The target was the protein component of ribonuclease P from Cytophagales, part of the enzyme that trims the 5′ leader from precursor tRNA. The site was a largely helical surface near its C-terminal end, where hydrophobic and charged side chains sat together.

Target sequence: MKFGFPVTERLKSKKIIQSLFPKGKDAFVYPIKVKYILHPTPSNTPPQVLFTVPKRTFKRAVDRNAIKRLLKEAYRLNKHLLHDEAGSYKIAYIAFVYIAKEKLPFDTIERKTISVFERLKG

Starting antibody Fv: VH: QVQLVQSGAEVKKPGASVKVSCKASGYNFTYYAIHWVRQAPGQGLEWMGRINPKNGDTKYAPRLQDRVTMTRDTSTSTVYMELSSLRSEDTAVYYCARSYVKLYIFEYWGQGTTVTVSS VL: DVVMTQSPLSLPVTLGQPASISCKSSQSLVNKKGYTTLNWFQQRPGQSPRRLIYEVDLRFSGVPDRFSGSGSGTDFTLKISRVEAEDVGVYYCMQILGGIGTFGQGTRLEIK

Structure prediction before any mutation:
Amino acid sequence: MKFGFPVTERLKSKKIIQSLFPKGKDAFVYPIKVKYILHPTPSNTPPQVLFTVPKRTFKRAVDRNAIKRLLKEAYRLNKHLLHDEAGSYKIAYIAFVYIAKEKLPFDTIERKTISVFERLKG
Amino acid sequence: QVQLVQSGAEVKKPGASVKVSCKASGYNFTYYAIHWVRQAPGQGLEWMGRINPKNGDTKYAPRLQDRVTMTRDTSTSTVYMELSSLRSEDTAVYYCARSYVKLYIFEYWGQGTTVTVSS
Amino acid sequence: DVVMTQSPLSLPVTLGQPASISCKSSQSLVNKKGYTTLNWFQQRPGQSPRRLIYEVDLRFSGVPDRFSGSGSGTDFTLKISRVEAEDVGVYYCMQILGGIGTFGQGTRLEIK
């Protein structure tokens, strides 16, 4: 099983980001909130992903970056769960928002990432 | 759609073995674990074990570990549960169920396979 | 072996009223990493079991919000805020400490 997270899967488009938060669908499993937009029809194109940690909660950049690394790693190891049976993806764009006020362990972040993916199936 | 289709009913004598199959479709077979759960007539659920189809790793209920073997065939997307040295108390409906490997839950269940052990 | 004890084993409930099912474990279900892996399942008459709640209080997608789970350590509860006819069946708690699962005995919920 390949666990790459290439640059092409990083959401960078300002236009898409600007529409994602006000218009995107959401799902929530503490400590992770997601905002997402679906493909019009399921696609072989993997989701483009953004990870955010609020500055108001974690004032030091080093802490925000540490949490972002945990979110990215949890996603990288588990993104294969976003396939349907044909290897297609329903989600085109997704942002992960970390809402806990403390730095949680990786194992917690990973389990909650999988739980969020369960919500995205419904 | 996700489906787990089990093999048909079995009638066995004490001391024999039974091998029940669970064929998965509608998803990537190696991404999810398969658990086996049985239910004797009029009784509750008993967890038997699970297998990770990616690497074949297994975990068995201690009460059954000497008699149960779980295997998989990735080419046919099929998991097998074999129970040896059958006794009358092994009479049950045997279910397979899919879960996330790292999140111990049973999302989808097979239809069940009745195994009857009688002399 | 971790023993899971449910009460009551039989629970007749008037339609529209709340129901509460207790599940107690013989030892703490908090693992070395601080998680509590306690799940709830529903088995309707004549059907395979189906998922309701995982990790104590997380509902699966498609599970009505009248179902809620709570508890910690050794004591856990499943609540149905307003019982509907479709809720008839047997409810099981299950733990998976150390990757080894055990179920409670089940609680049969019936409409009076």

Numbering runs sequentially along each chain and follows no antibody scheme. All structures and binding changes came from computational predictions of each variant's interface, and none was measured. Each mutation was made on the best design so far, called the incumbent.

The first variant carried heavy-chain Y100M, in CDR-H3. The tyrosine lay against target L81 and I114 and hydrogen-bonded to E118 and K121. The mutation was predicted to destabilize the complex, and no reliable binding pose emerged. Methionine is hydrophobic, but it probably could not replace a rigid ring tipped with a hydroxyl.

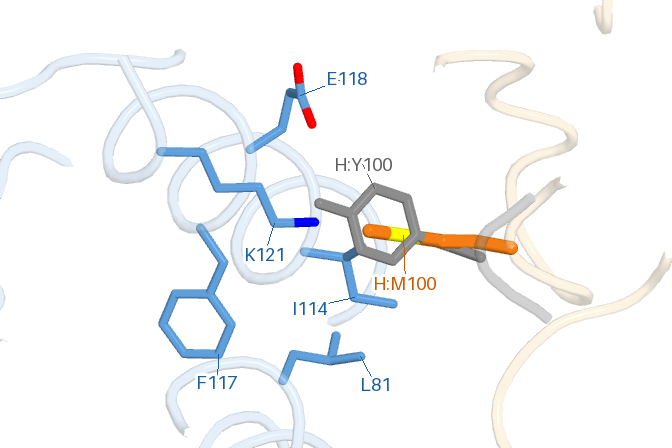
Heavy-chain Y100M, with the old side chain in gray, the new one in orange, and target L81, I114, F117, E118 and K121 in blue. These views use one predicted model apiece and draw its polar contacts as dashes; the text counts only contacts that most of the models share.

Light-chain T37F changed a CDR-L1 threonine that only grazed target R111. The complex was predicted to be less stable, and its geometry was uncertain. A phenyl ring may have been too bulky for the space beside that arginine.

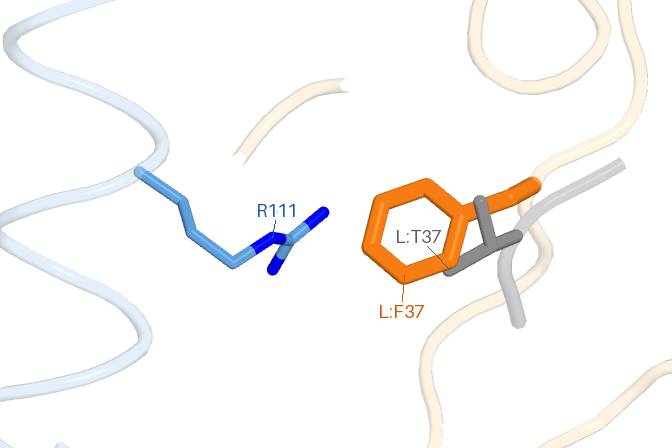
Light-chain T37F beside target R111.

In CDR-H1, heavy-chain Y31Q replaced a tyrosine resting on target M1 and H80. Glutamine was predicted to destabilize the complex. There was no dependable pose to inspect, but losing the flat aromatic surface was a plausible cause.

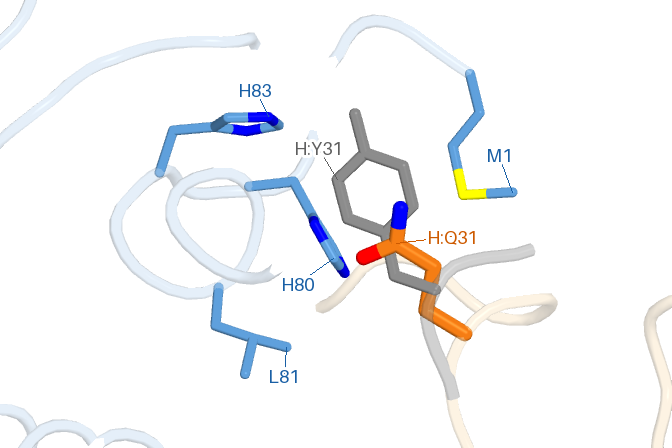
Heavy-chain Y31Q with target M1, H80, L81 and H83.

Light-chain E55Q altered the CDR-L2 glutamate that formed salt bridges with target R111 and K112. The prediction was destabilization, leaving the starting design as the incumbent. The variant could not be placed with confidence. Since glutamine has nearly the shape of glutamate, the negative charge was probably what mattered.

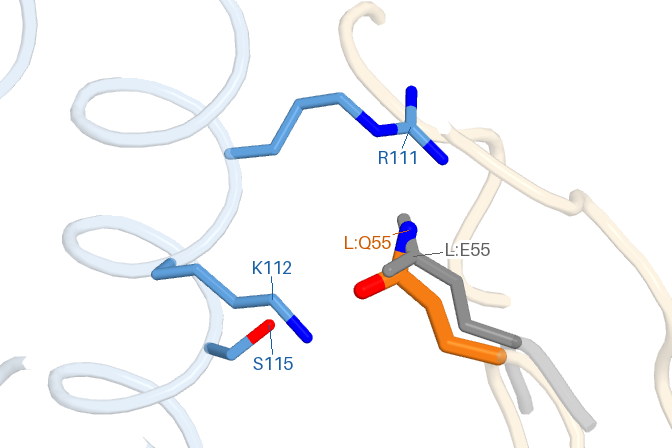
Light-chain E55Q laid onto the earlier design's pose, with target R111, K112 and S115.

Heavy-chain N28I changed a CDR-H1 asparagine that had no consistent contact with the target. It was predicted to stabilize the complex greatly, and this variant became the incumbent. The isoleucine packed against target E85, while heavy-chain Y31 gained packing and a hydrogen bond with target H83. A salt bridge from heavy-chain E107 to target K121 was lost. A closer fit of CDR-H1 to this target loop apparently outweighed that loss; even a glutamate has methylene groups for a nonpolar side chain to lean on.

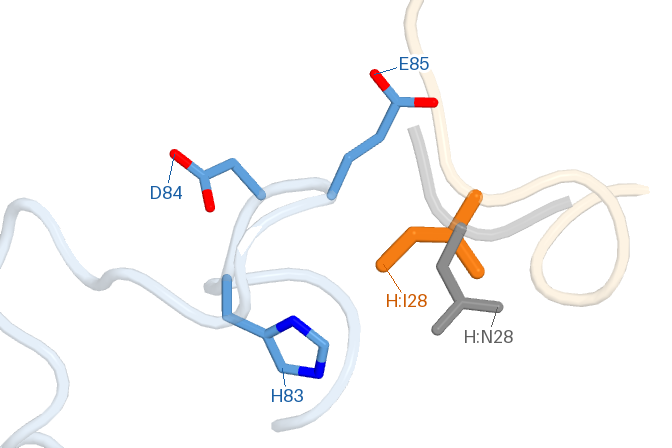
Heavy-chain N28I with target H83, D84 and E85.

Heavy-chain Y31H exchanged the tyrosine that now touched target H80 and H83 and hydrogen-bonded to the latter. A large destabilization was predicted, with no trustworthy pose. Histidine is aromatic too, but its shorter, more polar side chain probably could not reproduce those contacts.

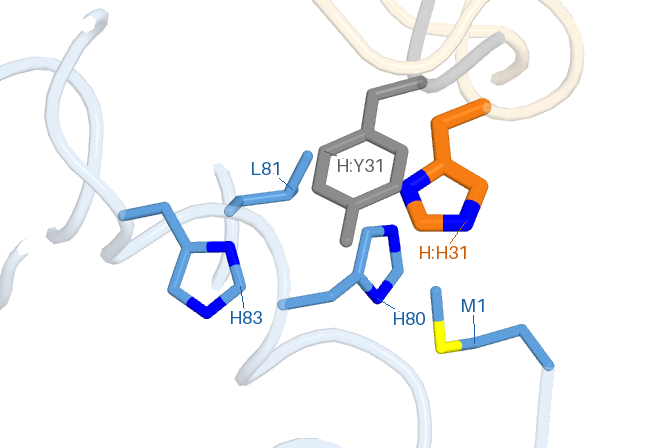
Heavy-chain Y31H with target M1, H80, L81 and H83.

Light-chain L58I swapped a CDR-L2 leucine, which lay against target V29, for its isomer. The swap was predicted to stabilize the complex and was carried forward. Isoleucine made only glancing contacts with target V29, K112, S115 and R119, while heavy-chain K102 picked up packing against target I114. Branching nearer the backbone may have adjusted how the Fv sat, though the local contacts offered no clear explanation.

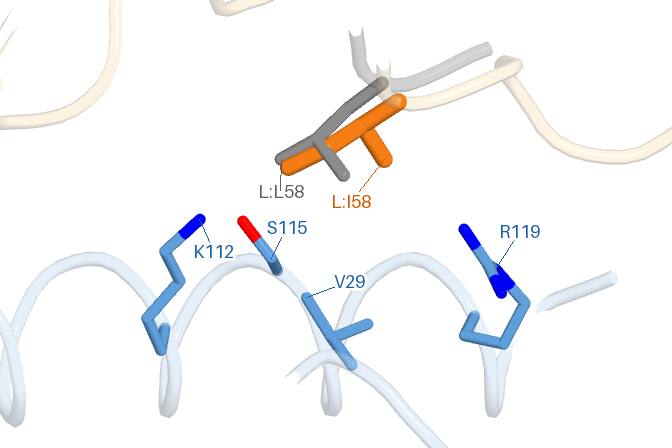
Light-chain L58I with target V29, K112, S115 and R119.

Heavy-chain I28T replaced the isoleucine, by then packed against target D84 and E85. The predicted complex was less stable than the incumbent's. Threonine only brushed those residues, and heavy-chain K102 and L103 lost their packing on target I114 and S115, respectively. Taken with the original asparagine, this suggested that the position benefited from nonpolar bulk.

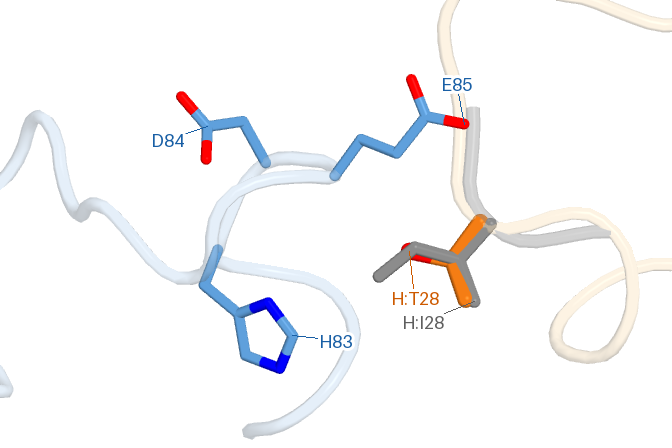
Heavy-chain I28T with target H83, D84 and E85.

Light-chain Y35R put arginine in place of a CDR-L1 tyrosine that leaned on target R111. This was predicted to destabilize the complex severely. The arginine formed a salt bridge with target D107 but also lay against R111, bringing like charges together, and heavy-chain K102 lost its backbone hydrogen bond with R111. The repulsion and the disturbance to CDR-H3 likely cost more than the salt bridge returned.

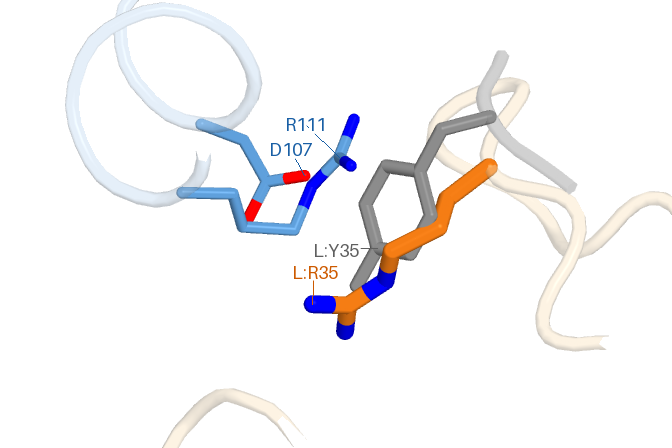
Light-chain Y35R with target D107 and R111.

Heavy-chain Y31W enlarged the ring that contacted target H80 and hydrogen-bonded to H83. Predicted stability fell sharply. Tryptophan touched target M1 and H80 but no longer engaged H83. Heavy-chain I28 also lost its packing on target E85, and heavy-chain Y100 its hydrogen bond to target E118. The indole seemed to shift the heavy chain in a way that new light-chain hydrogen bonds did not offset.

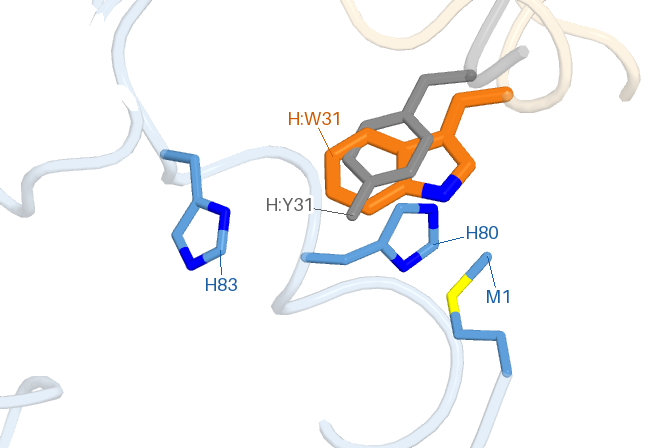
Heavy-chain Y31W with target M1, H80 and H83.

Heavy-chain Y100W made the same exchange in CDR-H3, where tyrosine packed against target L81, I114 and E118 and hydrogen-bonded to E118 and K121. It was predicted to destabilize the complex. Tryptophan kept the packing and extended it to target F117 and K121, but made neither hydrogen bond, and heavy-chain Y32 lost its contacts with target L81 and K121. Extra surface was apparently a poor trade for the hydroxyl.

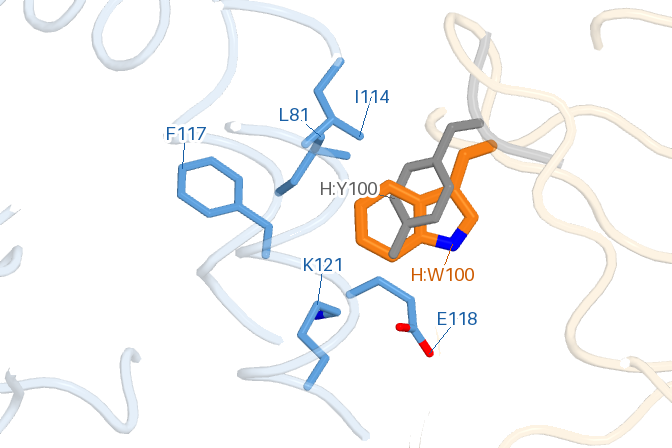
Heavy-chain Y100W with target L81, I114, F117, E118 and K121.

Heavy-chain Y100T substituted a small hydroxyl-bearing residue for that same tyrosine, amid target L81, I114, E118 and K121. Strong destabilization was predicted, and the binding pose was unresolved. Threonine was probably too short for either the packing or the hydrogen bonds, whereas methionine and tryptophan at least offered hydrophobic bulk.

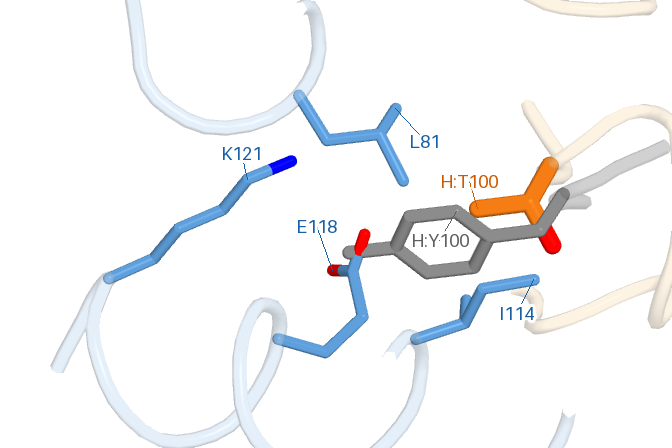
Heavy-chain Y100T with target L81, I114, E118 and K121.

Heavy-chain Y104P changed a CDR-H3 tyrosine with no persistent target contact. Proline was predicted to stabilize the complex, making this variant the incumbent. It made no lasting contact either, but neighboring heavy-chain L103 gained packing against target R111. Proline restricts the backbone, so it may have held the loop in a shape suited to the target helix.

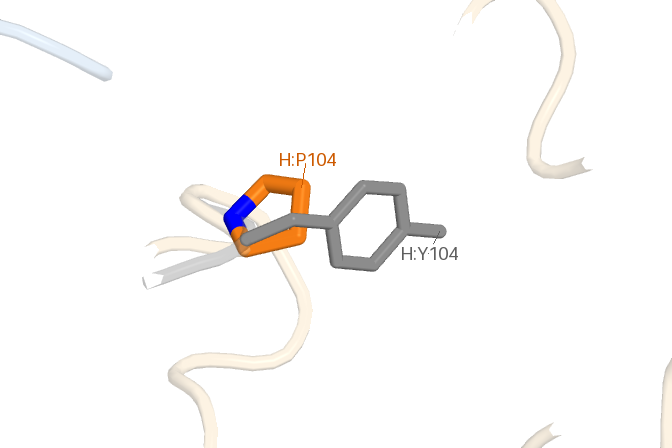
Heavy-chain Y104P, with no target residue near enough to be drawn.

Heavy-chain K102G removed a CDR-H3 side chain that packed against target E110 and formed a salt bridge with it. The complex was predicted to be far less stable, and no convincing pose was found. Both the missing charge pair and glycine's flexibility could have contributed.

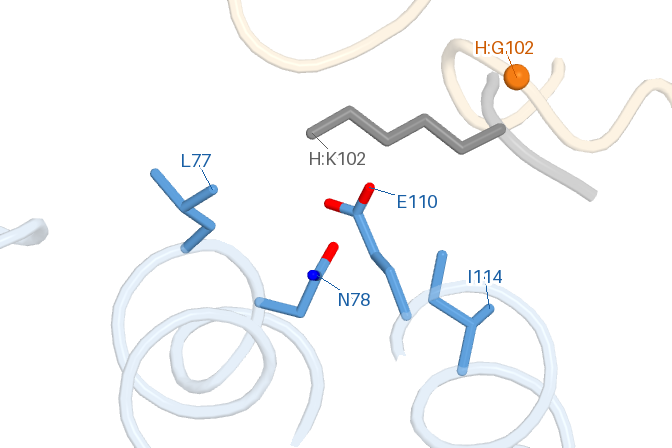
Heavy-chain K102G with target L77, N78, E110 and I114.

Heavy-chain Y31A shortened the tyrosine, which at this stage touched target M1, H80, L81 and H83 and hydrogen-bonded to H83. The mutation was predicted to destabilize the complex. Alanine just skimmed target H80 and L81, and heavy-chain I28 traded its packing on target E85 for H83. The penalty was milder than with histidine or tryptophan, so an ill-fitting ring may have cost more than no ring, although those variants came from earlier incumbents.

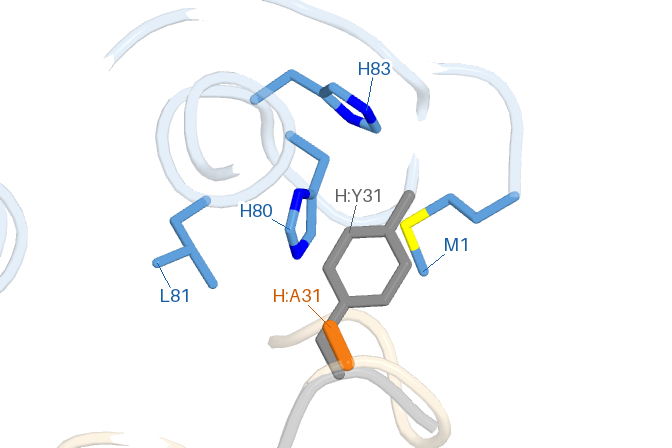
Heavy-chain Y31A with target M1, H80, L81 and H83.

The best design overall combined heavy-chain N28I and Y104P with light-chain L58I, and was predicted to form a far more stable complex than the starting Fv.

Final sequence: VH: QVQLVQSGAEVKKPGASVKVSCKASGYIFTYYAIHWVRQAPGQGLEWMGRINPKNGDTKYAPRLQDRVTMTRDTSTSTVYMELSSLRSEDTAVYYCARSYVKLPIFEYWGQGTTVTVSS VL: DVVMTQSPLSLPVTLGQPASISCKSSQSLVNKKGYTTLNWFQQRPGQSPRRLIYEVDIRFSGVPDRFSGSGSGTDFTLKISRVEAEDVGVYYCMQILGGIGTFGQGTRLEIK

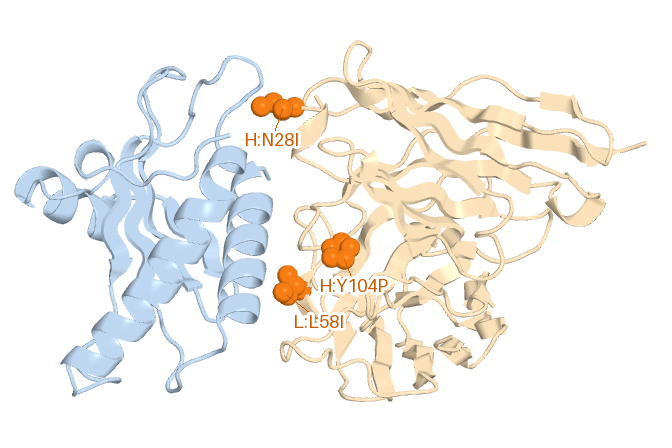
The whole final complex, with the target in pale blue, the binder in pale orange and the side chains that differ from the start as orange spheres.

For this target, the predictions favored tyrosines that could both pack and hydrogen-bond: heavy-chain Y31 against target H80 and H83, and heavy-chain Y100 across target L81 and I114, reaching E118 and K121. They also favored complementary charges, with heavy-chain K102 facing target E110 and light-chain E55 facing target R111 and K112, plus an uncharged ring at light-chain 35. Isoleucine was preferred at heavy-chain 28, beside target D84 and E85, and at light-chain 58, while proline at heavy-chain 104 probably helped through loop shape. The changes to avoid were resizing either of those heavy-chain tyrosines, removing the paired charges, putting a small polar residue at heavy-chain 28, and adding positive charge at light-chain 35 or bulk at light-chain 37, next to target R111.